The target is a flavodoxin domain protein from Megasphaera.

Target sequence: MKSIVLYSSFTGRTKAVAEAVASGLPQGTPCVSVEHIPDDIDSYDCVFFGCWVHDGVADEGSQQVLGKLHNKHIAVFATMAEDPFSDEASKSLHNAIEILPPGSRVDGTYITIVQSKEHFMDMITETPHDMDLSGARLFAENTFSRILAA

Starting nanobody, numbered sequentially along the chain: QVQLVESGGGLVQAGDSLRLACAASGITFDNALMGWFRQAPGKEREYIARINTDGSSTYYADSVKGRYTISRDNAKNTAYLQMNSLKPEDTANYYCAAIPLGSGFTRSDPLLYWGQGTQVTVSS

The predicted pose of the binder on its target:
């Protein structure tokens, strides 16, 4: 089972979550920006794709890449300024999944939690200390184990 | 199959307290986000509270902040909503909701699951 973590990040928050996701995968799993996708991307069995979402859509870097992924197993994780129970969060993640090629299997999804609206300045900085990174690692471990059991 | 079953609703007087419970099955509960919503007759559904997987982070809408407390017991697969200082305007059908994390699914699977609701009526 050969895995890679790809991420599209603007403020560094998606990168921090992507690194936590990679920490829940086998040692040596690459964690790379969508700007440095390896030429052999199609050789990977599993892609964990991280995007930043807002306004009902994934970020532009993610939109350009998601539609080209043909890998057997896809997992999608998202960072956002909005609460995961908001209509915007659900719409944005769903719309990101719909960019994937027809027939793609999505083996897991994860949404990063921002601790509190009172920490608005923390949300707009590149400090990831208010993000649930342990949840991201657990998501990766559980998703990978389920893929292996299949 | 995912099931969320709310309980603890009823008729109470203004100023009373009430505790709602949401029992979950068919999901990995300790890896799910839990939330509470309410809907008064003729009104849009209102998002009122959320708790993360281990209870370390919560959210409350301004309309309930300071009066309501969300909690969870992962050993019992149950989320709770403690409602204090109830007012007639808190009268609504209360729903728990879940976002399971790390689940395999198809594009047609829901990202958000709902309970059937429990009625809370607060008389003046």
């Amino acid at each position: 089972m050969k895995s890679i973590v790809l991420y599209s990040s603007f403020t560094g928050r998606t990168k921090a979550v992507a690194e936590a996701v990679a920490s829940g995968l086998p040692q040596g799993t690459p964690c790379v920006s969508v700007e440095h996708i390896p030429d052999d991307i199609d050789s990977y069995d599993c892609v964990f794709f991280g995007c930043w979402v807002h306004d009902g859509v994934a970020d532009e870097g993610s939109q350009q890449v998601l539609g080209k992924l043909h890998n057997k197993h896809i997992a999608v994780f998202a960072t956002m300024a909005e609460d995961p129970f908001s209509d915007e969060a659900s719409k944005s993640l769903h719309n990101a999944i719909e960019i994937l090629p027809p027939g793609s299997r999505v083996d897991g999804t994860y949404i990063t939690i921002v601790q509190s609206k009172e920490h608005f300045m923390d949300m707009i900085t590149e400090t990831p200390h208010d993000m649930d990174l342990s949840g991201a690692r657990l998501f990766a471990e559980n998703t990978f184990s389920r893929i292996l059991a299949a | 199959q995912v099931q969320l079953v709310e309980s603890g609703g009823g008729l109470v007087q203004a100023g009373d307290s009430l505790r709602l419970a949401c029992a979950a099955s068919g999901i990995t509960f300790d890896n799910a986000l839990m939330g509470w919503f309410r809907q008064a007759p003729g009104k849009e559904r209102e998002y009122i509270a959320r708790i993360n997987t281990d209870g370390s982070s919560t959210y409350y809408a301004d309309s309930v902040k300071g009066r309501y407390t969300i909690s969870r017991d992962n050993a019992k697969n149950t989320a709770y909503l403690q409602m204090n200082s109830l007012k007639p305007e808190d009268t609504a059908n209360y729903y728990c909701a879940a976002i399971p994390l790390g689940s395999g699914f198809t594009r047609s699977d829901p990202l958000l699951y709902w309970g059937q609701g429990t009625q809370v009526t607060v008389s003046s």

All structures and effects described here are computed predictions, judged at the binding interface rather than measured.

## Step 1: Position 99

Problem: True or false: the binder substitution I99->W strengthens predicted binding.

Solution: False; predicted binding gets weaker. In the starting design, CDR3 residue I99 rests against the target's P84 and F85. Tryptophan may be too bulky there, but the variant cannot be placed reliably on the target, so its contacts are unknown. The starting design remains the incumbent, the best design so far.

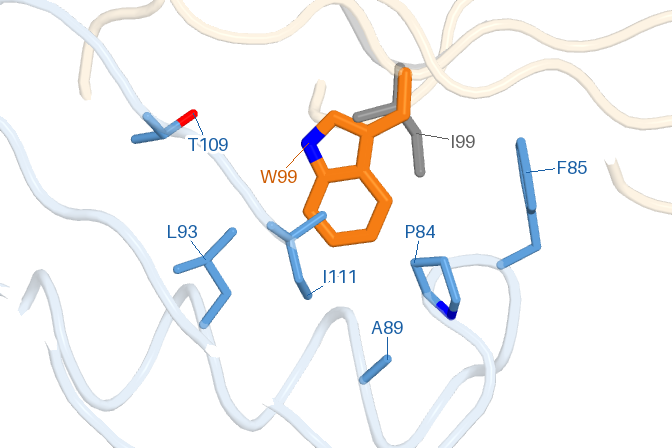
I99->W near target P84 and F85, with the old side chain gray, the new one orange and target residues blue. Each close-up shows one of several predicted models, with close polar atoms joined by dashes; a bond that most other predictions lack is treated as absent in the text.

## Step 2: Positions 33, 50 and 53

Problem: Say whether combining L33->V, R50->K and T53->N hurts or helps modelled binding.

Solution: It hurts. The incumbent's L33 (CDR1) covers target P84, F85 and I113, its R50 (CDR2) lies against F85 and forms a salt bridge with D83, and its T53 (CDR2) grazes D132. Shortening the first two side chains could loosen this patch, though the variant's pose is too uncertain to tell. The incumbent stays.

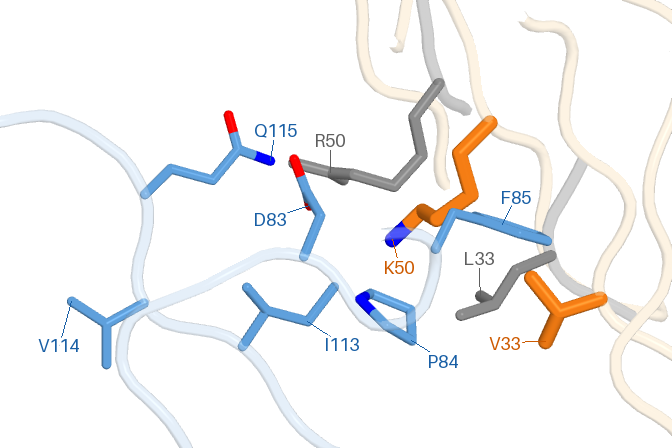
R50->K and L33->V beside target D83, P84, F85 and I113.

## Step 3: Positions 59, 97 and 103

Problem: Would Y59->L, A97->Y and S103->N together be a gain or a loss for predicted binding?

Solution: A loss. Beforehand, Y59 in CDR2 meets target K117, while in CDR3 A97 sits against target F85 and S103 skims D107, G108 and R146. Tyrosine might crowd the space that alanine fills, but with three substitutions and no dependable pose, the cause stays open. None is kept.

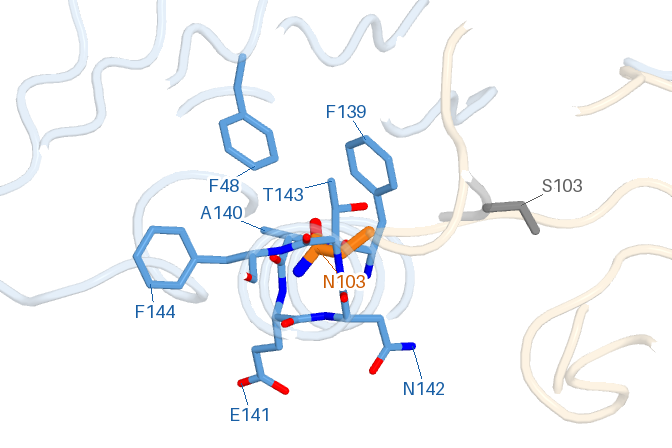
S103->N, with the variant laid onto the earlier pose and target F139, N142 and T143 drawn.

## Step 4: Position 101

Problem: Where does the L101->G variant land in predicted binding relative to the incumbent?

Solution: Above it. The CDR3 leucine leans on target Y110, whereas glycine only brushes T109. Elsewhere, the binder's T53 gains a hydrogen bond to target D132, and its D54 gains one to S134 while approaching the like charge of D132. Removing the leucine may let the binder settle with CDR2 closer in. This variant becomes the incumbent.

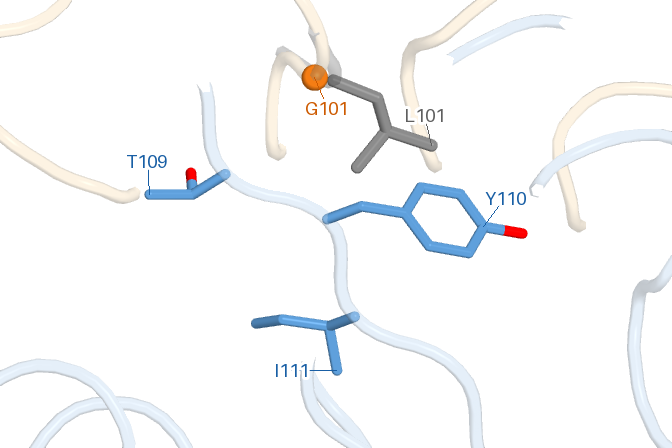
L101->G beside target T109, Y110 and I111.

## Step 5: Position 59

Problem: Sort Y59->F into one of three predicted bins: stronger binder, weaker binder or no change.

Solution: No change. In the current incumbent, this CDR2 tyrosine makes only glancing contact with target D83, and phenylalanine does the same. The hydroxyl appears to contribute little. The incumbent keeps Y59.

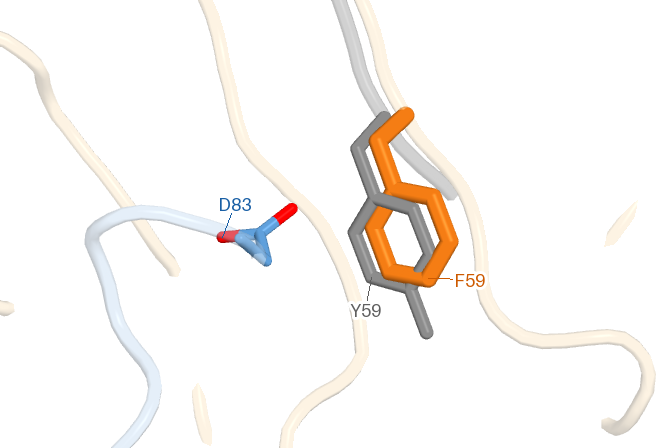
Y59->F near target D83.

## Step 6: Positions 53, 54 and 55

Problem: Determine whether predicted binding rises after T53->L, D54->Y and G55->S in CDR2.

Solution: Yes, it rises. Binder position 53 trades hydrogen bonds with target D132 for hydrophobic contact with Y110, L138 and F139. The new Y54 hydrogen-bonds to target D132 and lies along S134, G135 and L138, while position 55 still has no lasting contact.

The binder's T28 also reaches target R146 and its D30 reaches N142, although its G102 and F105 lose contacts with T109. Covering nonpolar surface and relieving repulsion between two aspartates are both plausible benefits. All three substitutions carry forward.

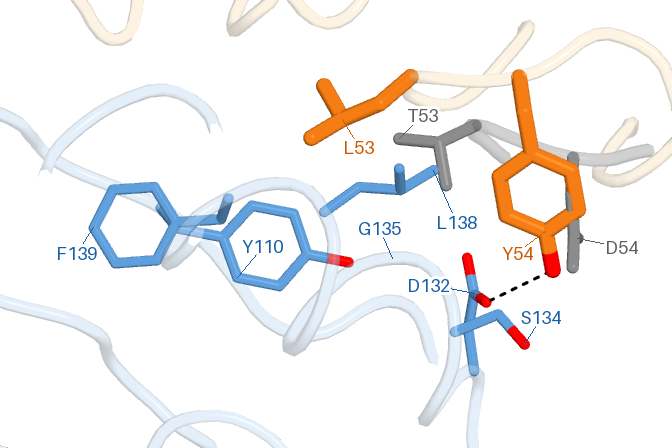
D54->Y and T53->L among target Y110, D132, L138 and F139.

## Step 7: Positions 31, 99 and 107

Problem: True or false: combining N31->A, I99->L and R107->D strengthens modelled binding.

Solution: False; modelled binding weakens. In CDR1, A31 lacks the asparagine's hydrogen bonds to target N142 and T143. In CDR3, L99 retains target I111 but loses P84 and F85. The binder's D107 gives up arginine's hydrogen bonds to the target backbone at L100 and P101 and puts a negative charge beside E98. That repulsion is a likely cost, though it is not isolated. The incumbent stands.

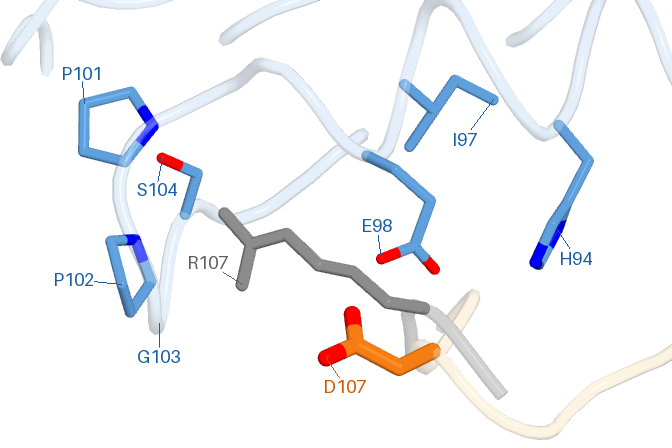
R107->D near target H94, E98 and P101.

## Step 8: Positions 30, 53 and 109

Problem: Say whether D30->S, L53->T and D109->S together hurt or help predicted binding.

Solution: They hurt badly. CDR1 position 30 loses its salt bridge to target R146 and its hold on N142, and the neighbouring binder residues T28 and N31 lose contacts with the same helix. Threonine at binder position 53 merely grazes target Y110, although the binder's Y54 now meets Y110 and F139. CDR3 position 109 loses a faint contact with target H94. The loosening of CDR1 may contribute, but no one substitution can be blamed. All are discarded.

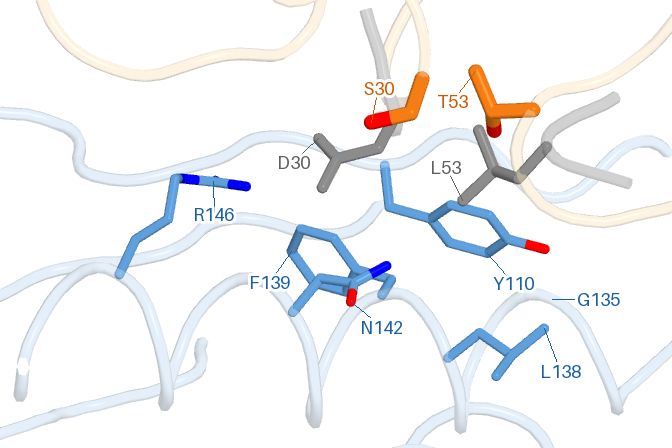
L53->T and D30->S with target Y110, F139, N142 and R146.

## Step 9: Positions 50, 99 and 102

Problem: Would R50->K, I99->L and G102->E be a gain or a loss for computed binding?

Solution: A loss. The binder's K50 preserves the salt bridge to target D83 and contact with F85, but misses P84 and I113, and its N52 loses I113 too. In CDR3, L99 keeps isoleucine's partners, and E102 stays marginal, now near the target's acidic D107. The contacts suggest that arginine's reach and flat end matter alongside its charge. The incumbent is retained.

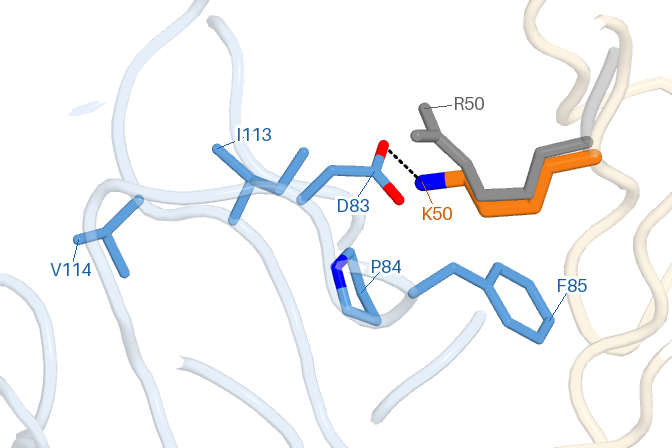
R50->K beside target D83, P84, F85 and I113.

## Step 10: An aromatic at position 50

Problem: Where is the R50->F variant predicted to land relative to the incumbent?

Solution: Far below it. Phenylalanine still touches target P84 and F85 but cannot pair with D83. The binder's L33 also shifts from target P84 and F85 to I111, and its N52 loses I113. Hydrophobic contact alone seems a poor replacement for the salt bridge and the packing around it. R50 stays.

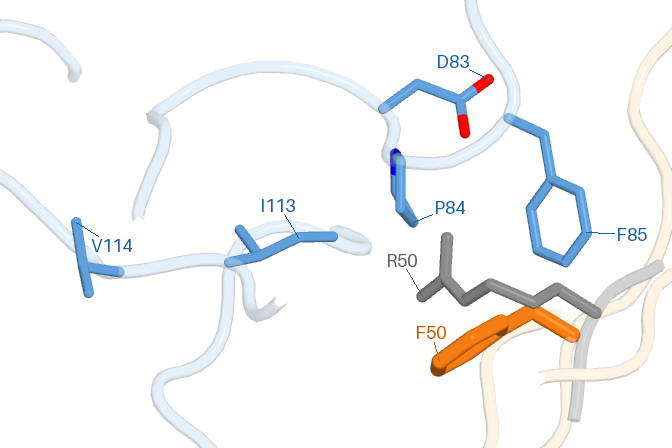
R50->F near target D83, P84 and F85.

## Step 11: An acid at position 50

Problem: Sort R50->E by its expected effect: stronger binder, weaker binder or no change.

Solution: A much weaker binder, by prediction. Glutamate reverses the charge that pairs with target D83, so repulsion is the natural inference. No trustworthy pose emerges to confirm it. The incumbent again keeps R50.

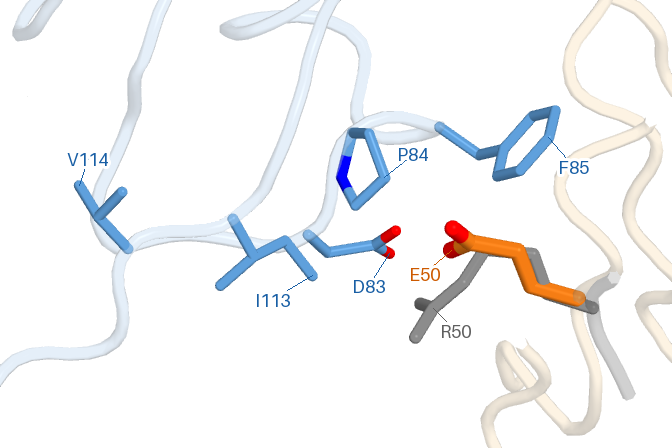
R50->E with target D83, F85 and I113.

## Step 12: Positions 52, 97 and 99

Problem: Determine whether modelled binding rises after N52->L, A97->L and I99->N.

Solution: No, it falls. Leucine at CDR2 position 52 cannot make the asparagine's hydrogen bonds to target Y110 and D132. The binder's L97 still meets target F85, but its N99 makes only faint contacts where isoleucine nestles against P84, F85 and I111. Polarity is arguably mismatched at both 52 and 99. The incumbent holds.

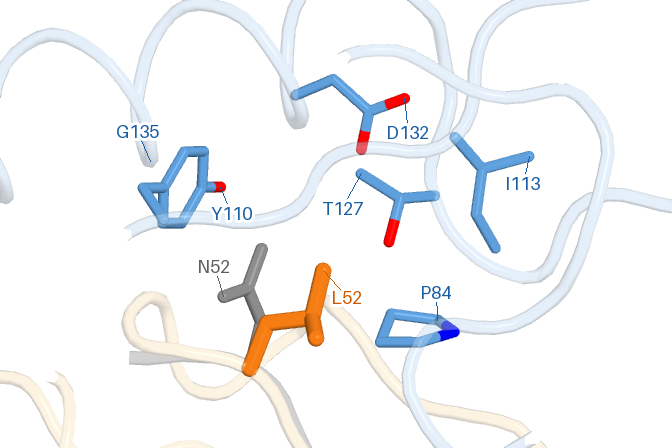
N52->L near target P84, Y110 and D132.

## Step 13: Positions 30, 103 and 112

Problem: True or false: D30->E, S103->W and L112->F together strengthen predicted binding.

Solution: False; predicted binding gets far weaker. The binder's E30 keeps the salt bridge to target R146 but loses N142. In CDR3, W103 only skims target D107, where serine fits against both D107 and R146, and F112 retains contact with target F85. The binder's R50 and N52 also lose target I113, and its L53 loses L138. Three larger side chains may push the binder out of register, and none is adopted.

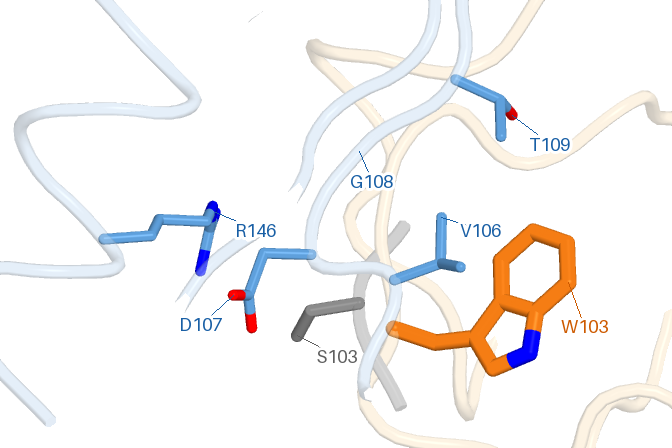
S103->W beside target D107, G108 and R146.

## Step 14: Positions 31, 53 and 106

Problem: Say whether N31->A, L53->S and T106->V together hurt or help computed binding.

Solution: They help. The binder's A31 loses the hydrogen bonds to target N142 and T143, its S53 only brushes Y110, and its D30 releases N142 and R146. CDR3 position 106 has no persistent contact before or after. Meanwhile, the binder's Y54 gains contact with target Y110, F139 and N142.

Smaller neighbours may let the tyrosine occupy the surface that leucine vacates. Yet step 8 shows a similar exchange with the opposite outcome, so the contacts explain this only partly. The variant becomes the incumbent.

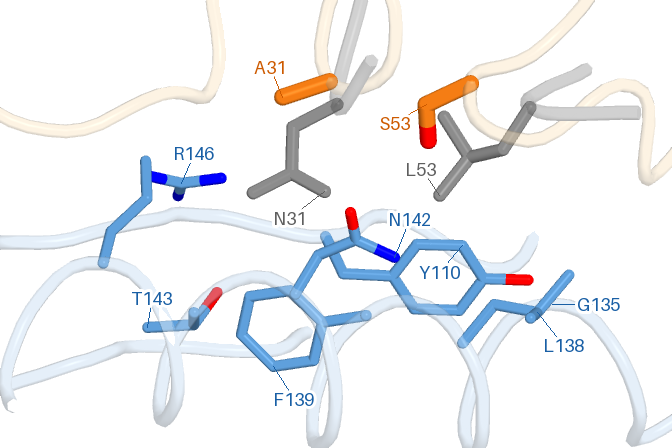
L53->S and N31->A with target Y110, F139, N142 and T143.

## Step 15: Position 28

Problem: Would T28->D be a gain or a loss for predicted binding?

Solution: A loss. The CDR1 threonine rests against target R146, and aspartate replaces that contact with a salt bridge. The contacts alone do not explain the decline, though a surface ion pair may fail to repay the cost of stripping water from its charges. T28 stays.

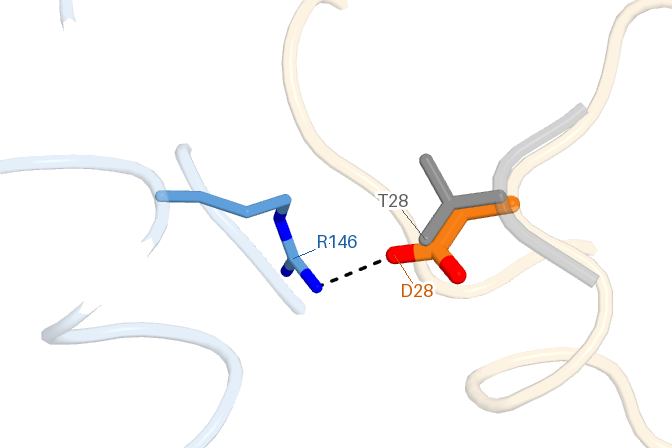
T28->D beside target R146.

## Step 16: Position 100

Problem: Where does the P100->G variant land in modelled binding relative to the incumbent?

Solution: Below it. Either CDR3 residue touches the target only lightly, around T109. With glycine, the binder's I99 gains target S90 and I111 and its L111 gains L93, while its Y54 loses N142. Since the added contacts bring no net benefit, proline's value may lie in restraining the loop. P100 is kept.

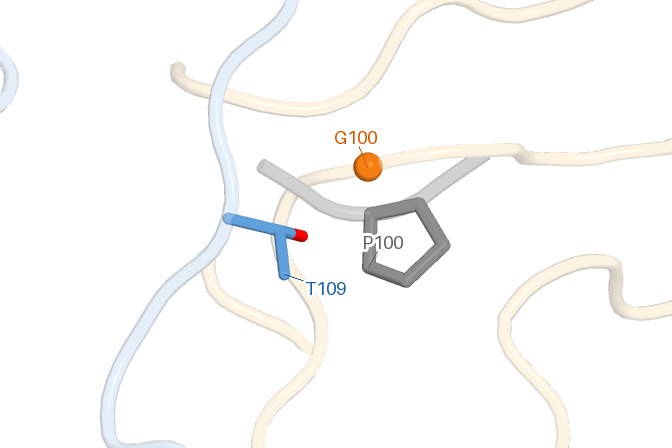
P100->G near target T109, with the old binder laid onto the new pose.

## Step 17: Positions 50, 101 and 107

Problem: Sort the combination of R50->Y, G101->N and R107->N: stronger binder, weaker binder or no change?

Solution: A far weaker binder in the prediction. The binder's Y50 contacts target P84, F85 and I113 without the salt bridge to D83. Its N107 still hydrogen-bonds to the target backbone at L100 and P101, but lacks the incumbent's salt bridge to E98. Its N101 bonds to target R146 and the backbone of T109, replacing glycine's backbone pairing with T109. The new hydrogen bonds apparently cannot offset two lost ion pairs. The incumbent remains.

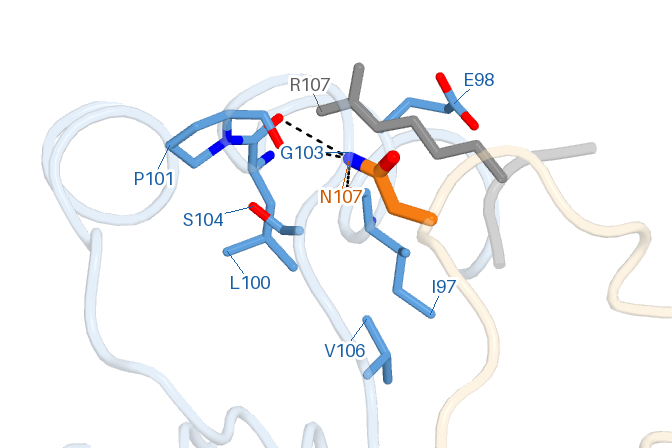
R107->N among target I97, E98, L100 and P101.

## Step 18: Positions 100, 105 and 107

Problem: Determine whether predicted binding rises after P100->F, F105->L and R107->Y in CDR3.

Solution: No, it falls. The binder's F100 gains contact with target L93 and I111, while its L105 exchanges packing against I97 and V106 for a backbone hydrogen bond to V106. Its Y107 lies against target E98 and P102 without arginine's salt bridge or hydrogen bonds. Lost charge, aromatic contact and loop rigidity could each contribute. The incumbent is unchanged.

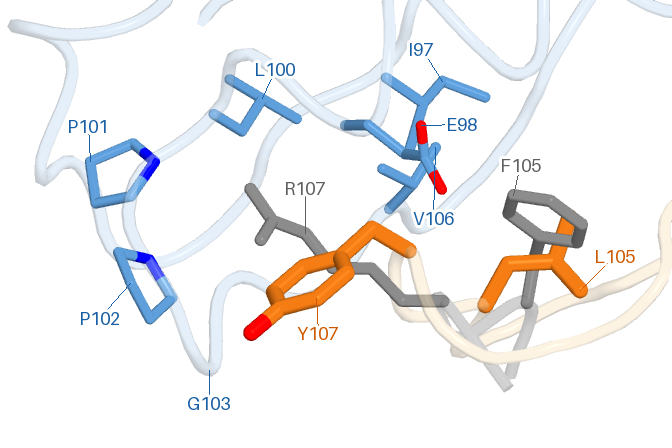
R107->Y and F105->L near target I97, E98, P102 and V106.

## The resulting design

The best design is the variant from step 14, predicted to bind far better than the start. Its net substitutions are N31->A, T53->S, D54->Y, G55->S, L101->G and T106->V.

Final sequence: QVQLVESGGGLVQAGDSLRLACAASGITFDAALMGWFRQAPGKEREYIARINSYSSSTYYADSVKGRYTISRDNAKNTAYLQMNSLKPEDTANYYCAAIPGGSGFVRSDPLLYWGQGTQVTVSS

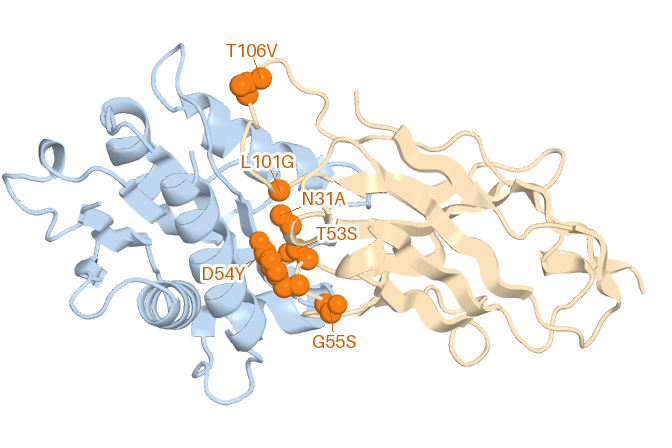
The whole final complex, with the target pale blue, the binder pale orange and side chains that differ from the start as orange spheres.

The predictions favor a hydrophobic cradle around target F85, built from binder L33, F37, Y47, A97, I99 and L112. They also favor two binder arginines: R50, paired with target D83, and R107, which engages target E98 and the nearby backbone. The evidence is firmest for R50, where single substitutions to phenylalanine or glutamate sharply weaken predicted binding.

Against target Y110, L138 and F139, the predictions favor tyrosine at binder position 54 with small residues at 31 and 53, a preference seen only in combination. In CDR3 they favor proline at 100 and glycine at 101, whose backbone pairs with target T109, while the binder's F105 covers target I97 and V106.

They disfavor acids at binder positions 28 and 50, and probably at 107, as well as tryptophan at 99 and glycine at 100. An added salt bridge or hydrogen bond does not by itself ensure better predicted binding, particularly when it comes at the expense of either arginine.